# Fitting a minibinder to a greasy loop and hairpin

The chemical problem at this site was how to cover an oily, irregular surface with a small helical protein. The target, a polyketide cyclase/dehydrase/lipid transport protein from Thiohalophilus, presented a loop rich in aromatics and prolines beside a hydrophobic hairpin, with a few charges at the rim. The binder was a 75-residue minibinder with three helices. All structures and outcomes here were computed, and none was checked at the bench.

Target sequence: MVACLCPAALHAGEILHSQVRRDGDHFLIHLQMQIDVPTNAVYRQLTDYDQLHRLSEVIVSSRVIDTQGERQRVEVISEGCVLVFCRRVTQVQIATSLGQGYIRLIDDPQQSDFHSGRTLWHIAPAGHGTRVTLSADLQPRFWVPPLIGTAIFKHKLLNESTTLINNLEQRAPDVP

Starting binder: QQQLEELLKLFAKDYIKKGYPPFDPNDPDFEALVIFFAALVAALFGGGDDEFEQDEETVKKVVERFLKILKELQQ

In the starting model, binder helix 1 lay along the target loop from Trp143 to Leu147. Helix 2 reached from that loop to the hairpin around Val82 and Phe85, and helix 3 met the hairpin tip at Leu83 and Val84. Each variant was built on and compared with the reference, meaning the best design up to that point.

## D14I+Y15V+F36Y

Carrying D14I+Y15V+F36Y, the binder was predicted to attach far less firmly. Binder Asp14 had hydrogen-bonded to target Trp143, Tyr15 had packed against that same residue, and Phe36 had met target Pro145, Ile148 and Ile152. The variant could not be placed reliably. Losing a polar group, removing a ring and adding a hydroxyl to a greasy patch were all plausible causes.

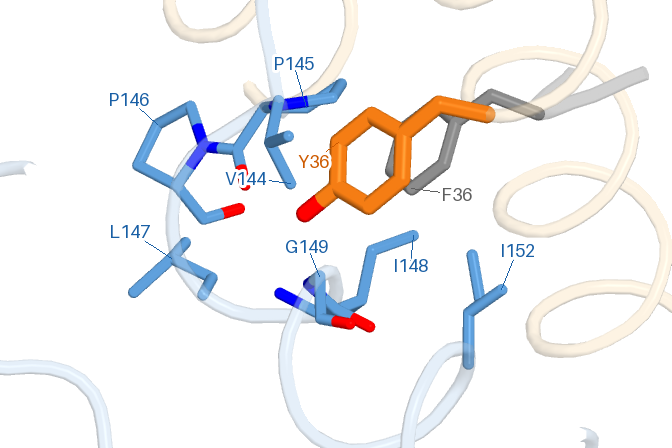
F36Y, with the variant laid onto the earlier pose near target Pro145, Ile148 and Ile152, showing the old side chain in gray, the new one in orange and target residues in blue. Each close-up shows one of several predicted models, with close polar atoms joined by dashes; the description keeps to bonds found in a majority of the models.

## F11H+P28R

The modelled effect of F11H+P28R was a large drop in engagement, with no dependable pose. Binder Phe11 in helix 1 had nestled among target Trp143, Pro145, Pro146 and Ile148, a setting that probably suited polar histidine poorly. Pro28 in helix 2 had only grazed target Arg87, but arginine there might have added charge repulsion.

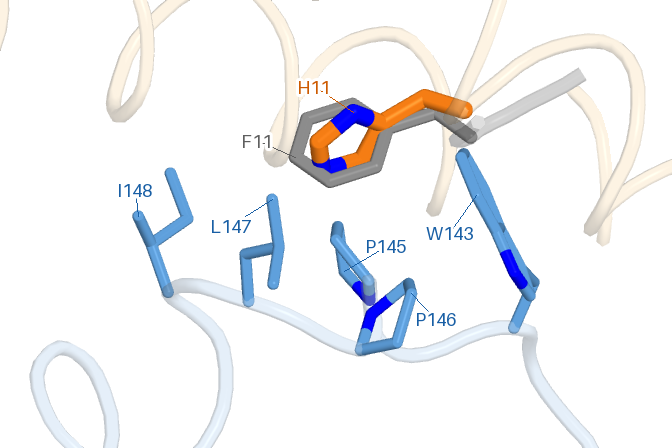
F11H beside target Trp143, Pro145, Pro146 and Ile148.

## Y15L+E31D

Y15L+E31D yielded a much looser predicted binder, again without a trustworthy pose. Binder Tyr15 had rested on target Trp143, and Glu31 in helix 2 on target Cys86. Leucine lacks a flat aromatic face, while aspartate is shorter than glutamate and less comfortable in a helix, so either could have contributed.

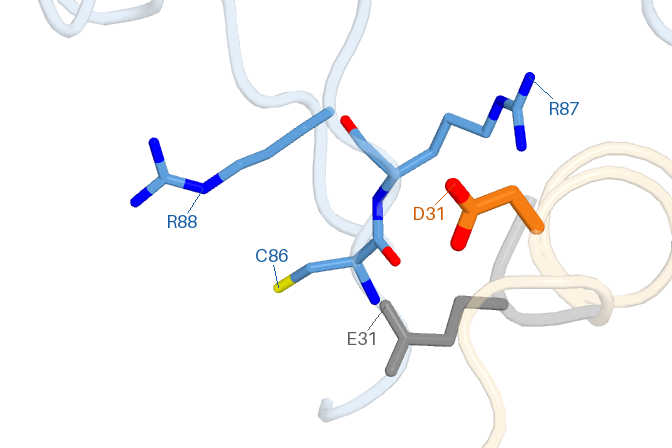
E31D near target Cys86, Arg87 and Arg88.

## V34A

Per the model, V34A probably boosted affinity, and it became the reference. Binder Val34 in helix 2 had packed against target Phe85, whereas alanine made no consistent contact. Elsewhere, binder Tyr20 gained a hydrogen bond to the backbone of target Phe142, and Ala32 left target Arg87. The smaller, helix-friendly residue may have let the binder settle better.

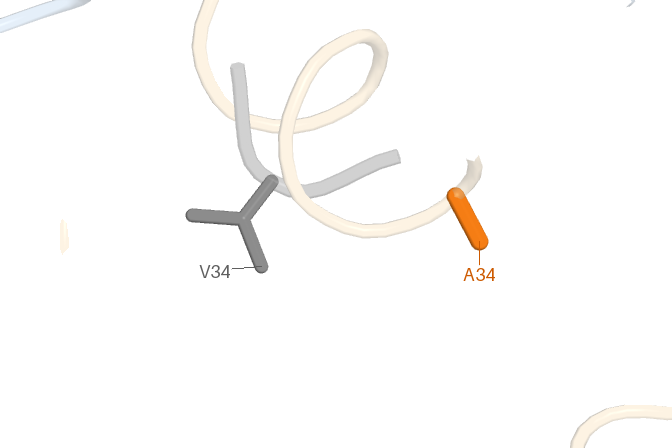
V34A, with the old binder laid onto the new pose and no target residue close enough to draw.

## Q1N+E31S+D55L

The computed outcome of Q1N+E31S+D55L was an improvement, and all three were carried forward. Binder position 1 stayed clear of the target. Glu31 had no lasting contact by then, while Ser31 brushed target Val84, Phe85 and Cys86. Position 55 in helix 3 skimmed target Leu83 before and after.

Binder Ala32 regained target Arg87, and Ile35 picked up target Cys81 and Val82. Removing two carboxylates beside an oily hairpin may have eased its burial, though no substitution could be credited individually.

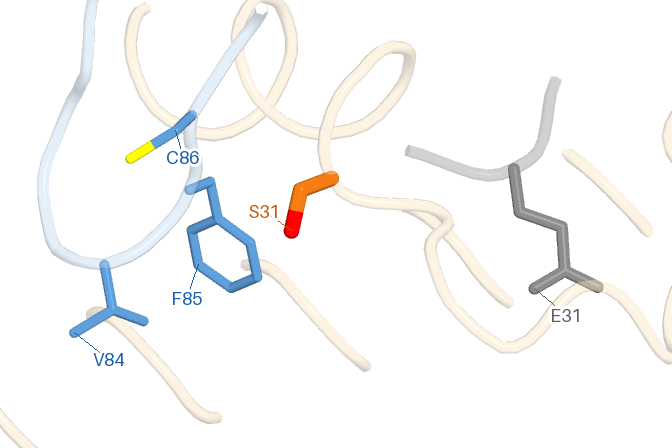
E31S near target Val84, Phe85 and Cys86, with the old binder laid onto the new pose.

## E56K

With E56K, the binder was expected to attach about as firmly, so the reference stood. In helix 3, binder Glu56 had packed against target Leu83 and Val84, and lysine lay against Val84 and Phe85. This indifference to charge reversal suggested that the contact relied on the carbon portion of the side chain.

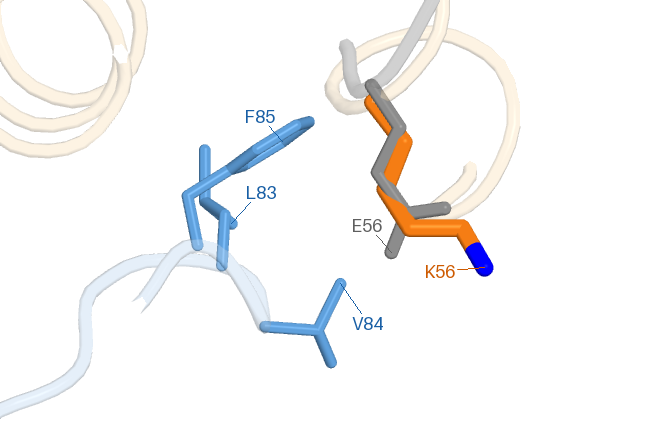
E56K beside target Leu83, Val84 and Phe85.

## F37S

F37S sharply reduced predicted engagement. Binder Phe37 in helix 2 had packed against target Trp143, and serine lost that contact. The pose shifted, bringing binder Val59 onto target Leu83 while Ala32 left Arg87 and Ile35 left Cys81 and Val82. Since this substitution came alone, the ring appeared important for seating the whole helix.

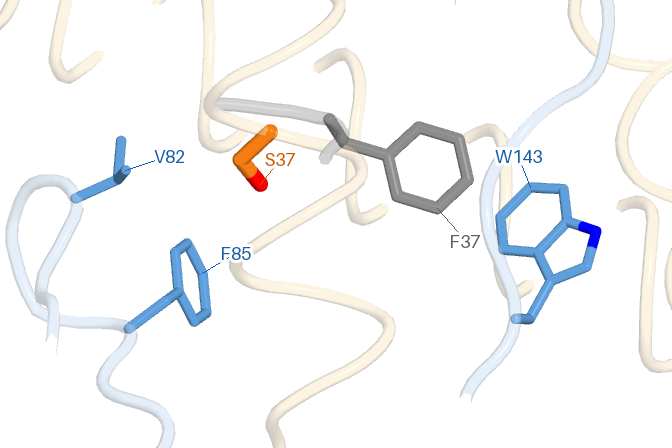
F37S with target Val82, Phe85 and Trp143.

## F36Y+F37Y+E56L

Applying F36Y+F37Y+E56L gave a far looser binder in the model, with a displaced pose. Binder position 36 moved from target Phe142, Val144 and Pro145 to Val82, and position 37 from Trp143 to Ile152. Leu56 merely brushed target Leu83. Binder Ala32, Leu33 and Ile35 also lost contacts. The new hydroxyls may have been costly to bury, but the leucine could not be cleared of blame.

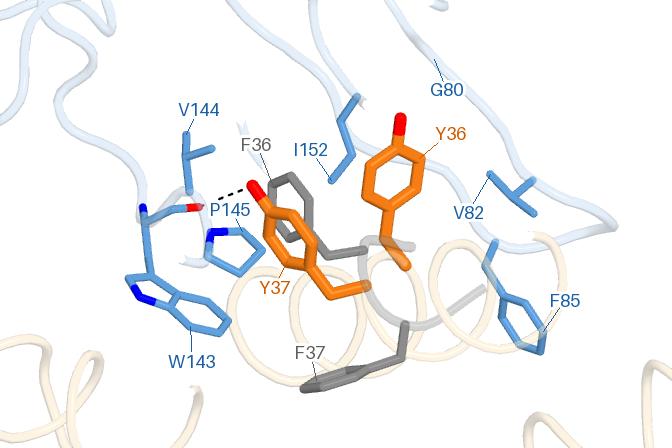
F36Y and F37Y among target Val82, Trp143, Pro145 and Ile152, with the old binder laid onto the new pose.

## L40Q+K60Y

According to the model, L40Q+K60Y lowered affinity greatly. Binder position 40 in helix 2 still grazed target Ile148, and position 60 in helix 3 still packed against target Phe85. Binder Pro28 gained a backbone hydrogen bond to target Arg87, while Ala32 lost Arg87 and Ile35 lost Cys81. These modest changes did not explain so large a loss.

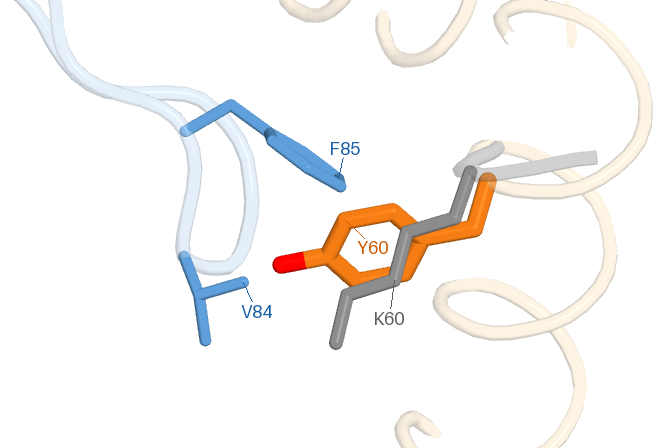
K60Y beside target Val84 and Phe85.

## F11V+F52I

The predicted result of F11V+F52I was a heavy loss. Binder Val11 kept target Trp143, Pro145 and Pro146 but no longer reached Ile148. In helix 3, Ile52 only skimmed target Leu83, where phenylalanine had packed. Binder Phe36 and Phe37 gained target Gly149 and Ile148, respectively, but Tyr20 lost its hydrogen bond. Hydrophobicity without reach was apparently insufficient at one or both positions.

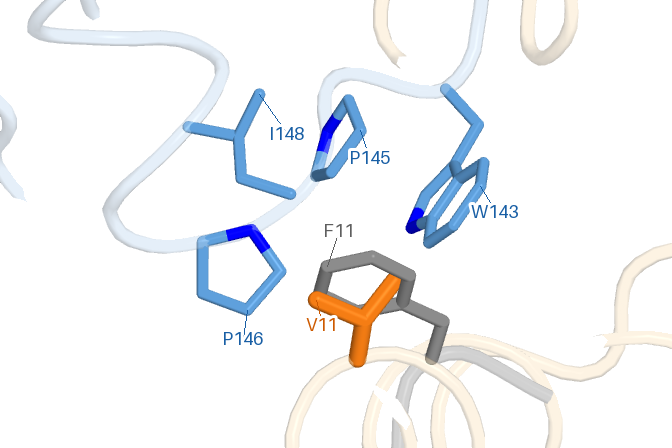
F11V beside target Trp143, Pro145, Pro146 and Ile148.

## Y20P

Carrying Y20P, the binder was expected to attach less firmly. Tyr20, in the binder loop after helix 1, had packed against target Phe142 and Trp143 and hydrogen-bonded to the Phe142 backbone. Proline kept none of this, and the salt bridge from binder Lys18 to target Asp25 also disappeared. Its rigid backbone may have reshaped the loop as well.

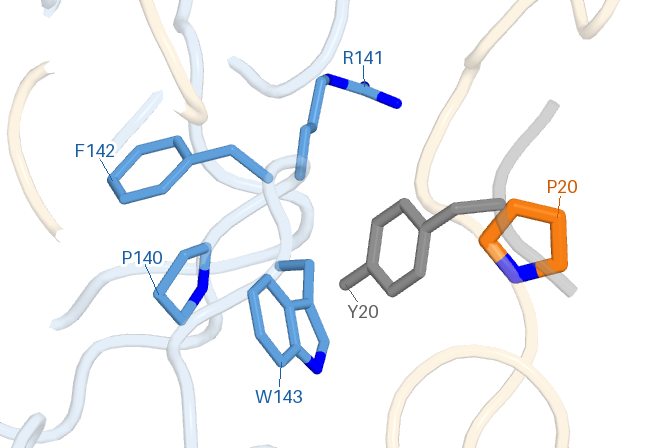
Y20P near target Arg141, Phe142 and Trp143.

## Y15E+F36I

Computed engagement fell steeply with Y15E+F36I, and no credible pose emerged. Binder Tyr15 had covered target Trp143, and Phe36 had met target Phe142, Val144 and Pro145. Putting a charge beside the tryptophan and swapping the other ring for a shorter, branched chain could each have undermined the hold on this loop.

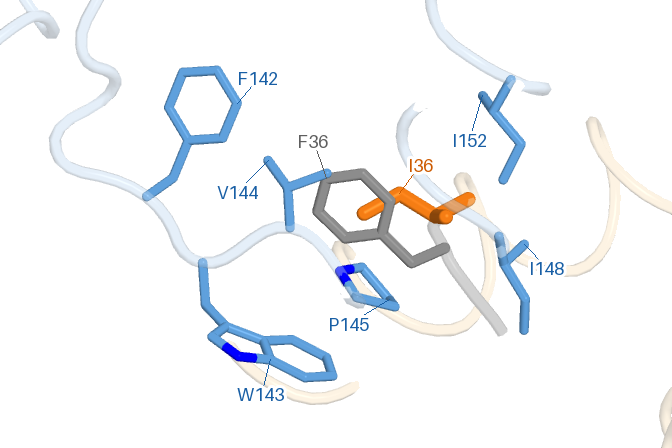
F36I near target Phe142, Val144 and Pro145.

## Y15F

Y15F yielded a binder predicted to be about equivalent to the reference, and it was not kept. Binder Phe15 packed against target Trp143 just as tyrosine had, so the hydroxyl seemed dispensable. The valine, leucine and glutamate variants were consistent with a need for the ring, although each had carried other substitutions.

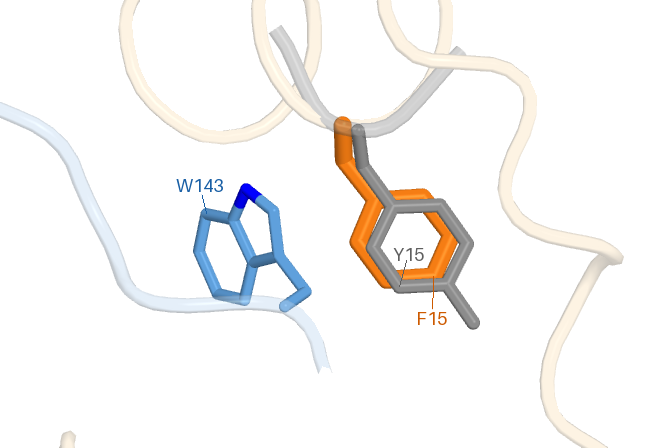
Y15F beside target Trp143.

## D29Q+E56V

The model suggested that D29Q+E56V raised affinity, and this variant became the reference. Binder Asp29 in helix 2 had by then lost its starting salt bridge to target Arg87, and glutamine made no regular contact either. Position 56 moved from target Leu83 and Val84 to Val84 and Phe85. Lysine had found those same partners without benefit, so any contribution from valine may have come from being compact and uncharged. Gln29 could also have been responsible.

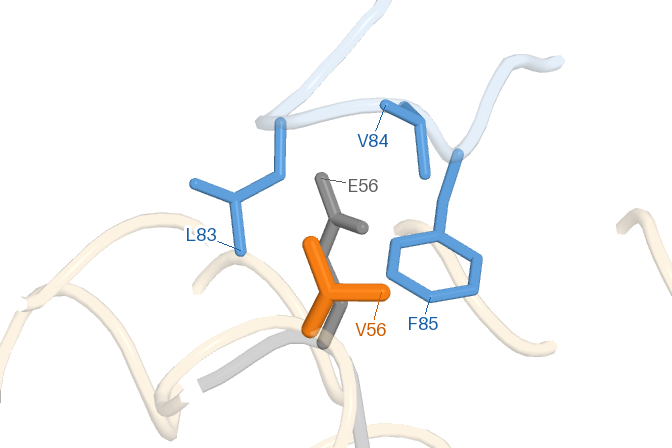
E56V beside target Leu83, Val84 and Phe85.

## L33V+A42I

The predicted outcome of L33V+A42I was essentially no change, so neither was retained. Both lay in binder helix 2. Val33 preserved the contact leucine had made with target Trp143, Ile42 reached target Leu83 where alanine had not, and Phe36 gained target Ile152. The extra contacts brought no net benefit, perhaps because both new residues are less favorable in a helix.

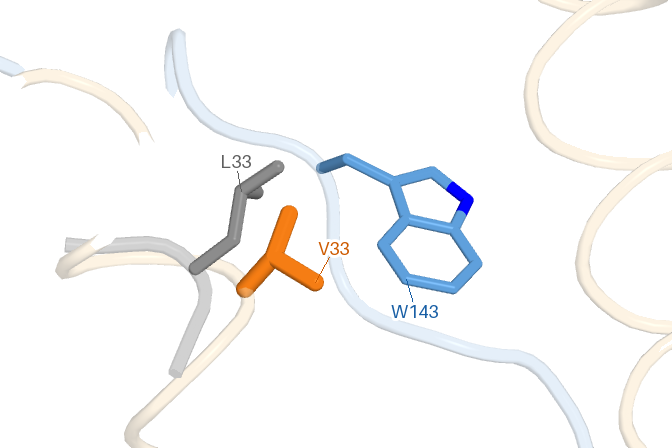
L33V beside target Trp143.

## The resulting design

The best design overall carried Q1N+D29Q+E31S+V34A+D55L+E56V. It had a confidently modelled interface and was predicted to bind far better than the start.

Final binder: NQQLEELLKLFAKDYIKKGYPPFDPNDPQFSALAIFFAALVAALFGGGDDEFEQLVETVKKVVERFLKILKELQQ

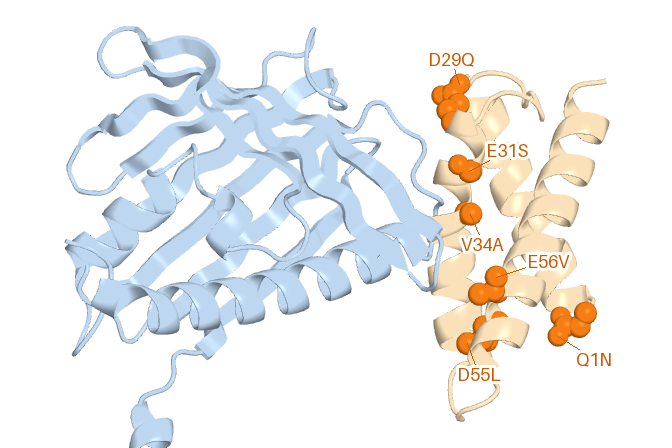
The final complex, with the target in pale blue, the binder in pale orange and side chains that differ from the start as orange spheres.

## What this target wanted from a binder

The predictions favored aromatic coverage of the target loop around Trp143. Binder Phe37 and Tyr20 had the most direct support, and position 15 accepted either tyrosine or phenylalanine. Phe11 and Phe36 also looked worth keeping, although they were only changed in combinations. The hydrogen bond from binder Asp14 to Trp143 and the salt bridge from Lys18 to target Asp25 accompanied this packing.

At the target hairpin, the predictions favored small residues at binder positions 31 and 34, with Ile35 against Cys81, Val82 and Arg87. Helix 3 did best with a nonpolar face of Phe52, Leu55, Val56 and Val59 over target Leu83 to Phe85. Among these choices, only Ala34 was tested alone.

The main things to avoid were shrinking the aromatic residues that faced the loop or putting polar groups in their place. Shedding acidic residues near the hairpin accompanied predicted gains, but simply reversing a charge or adding hydrophobic bulk did not.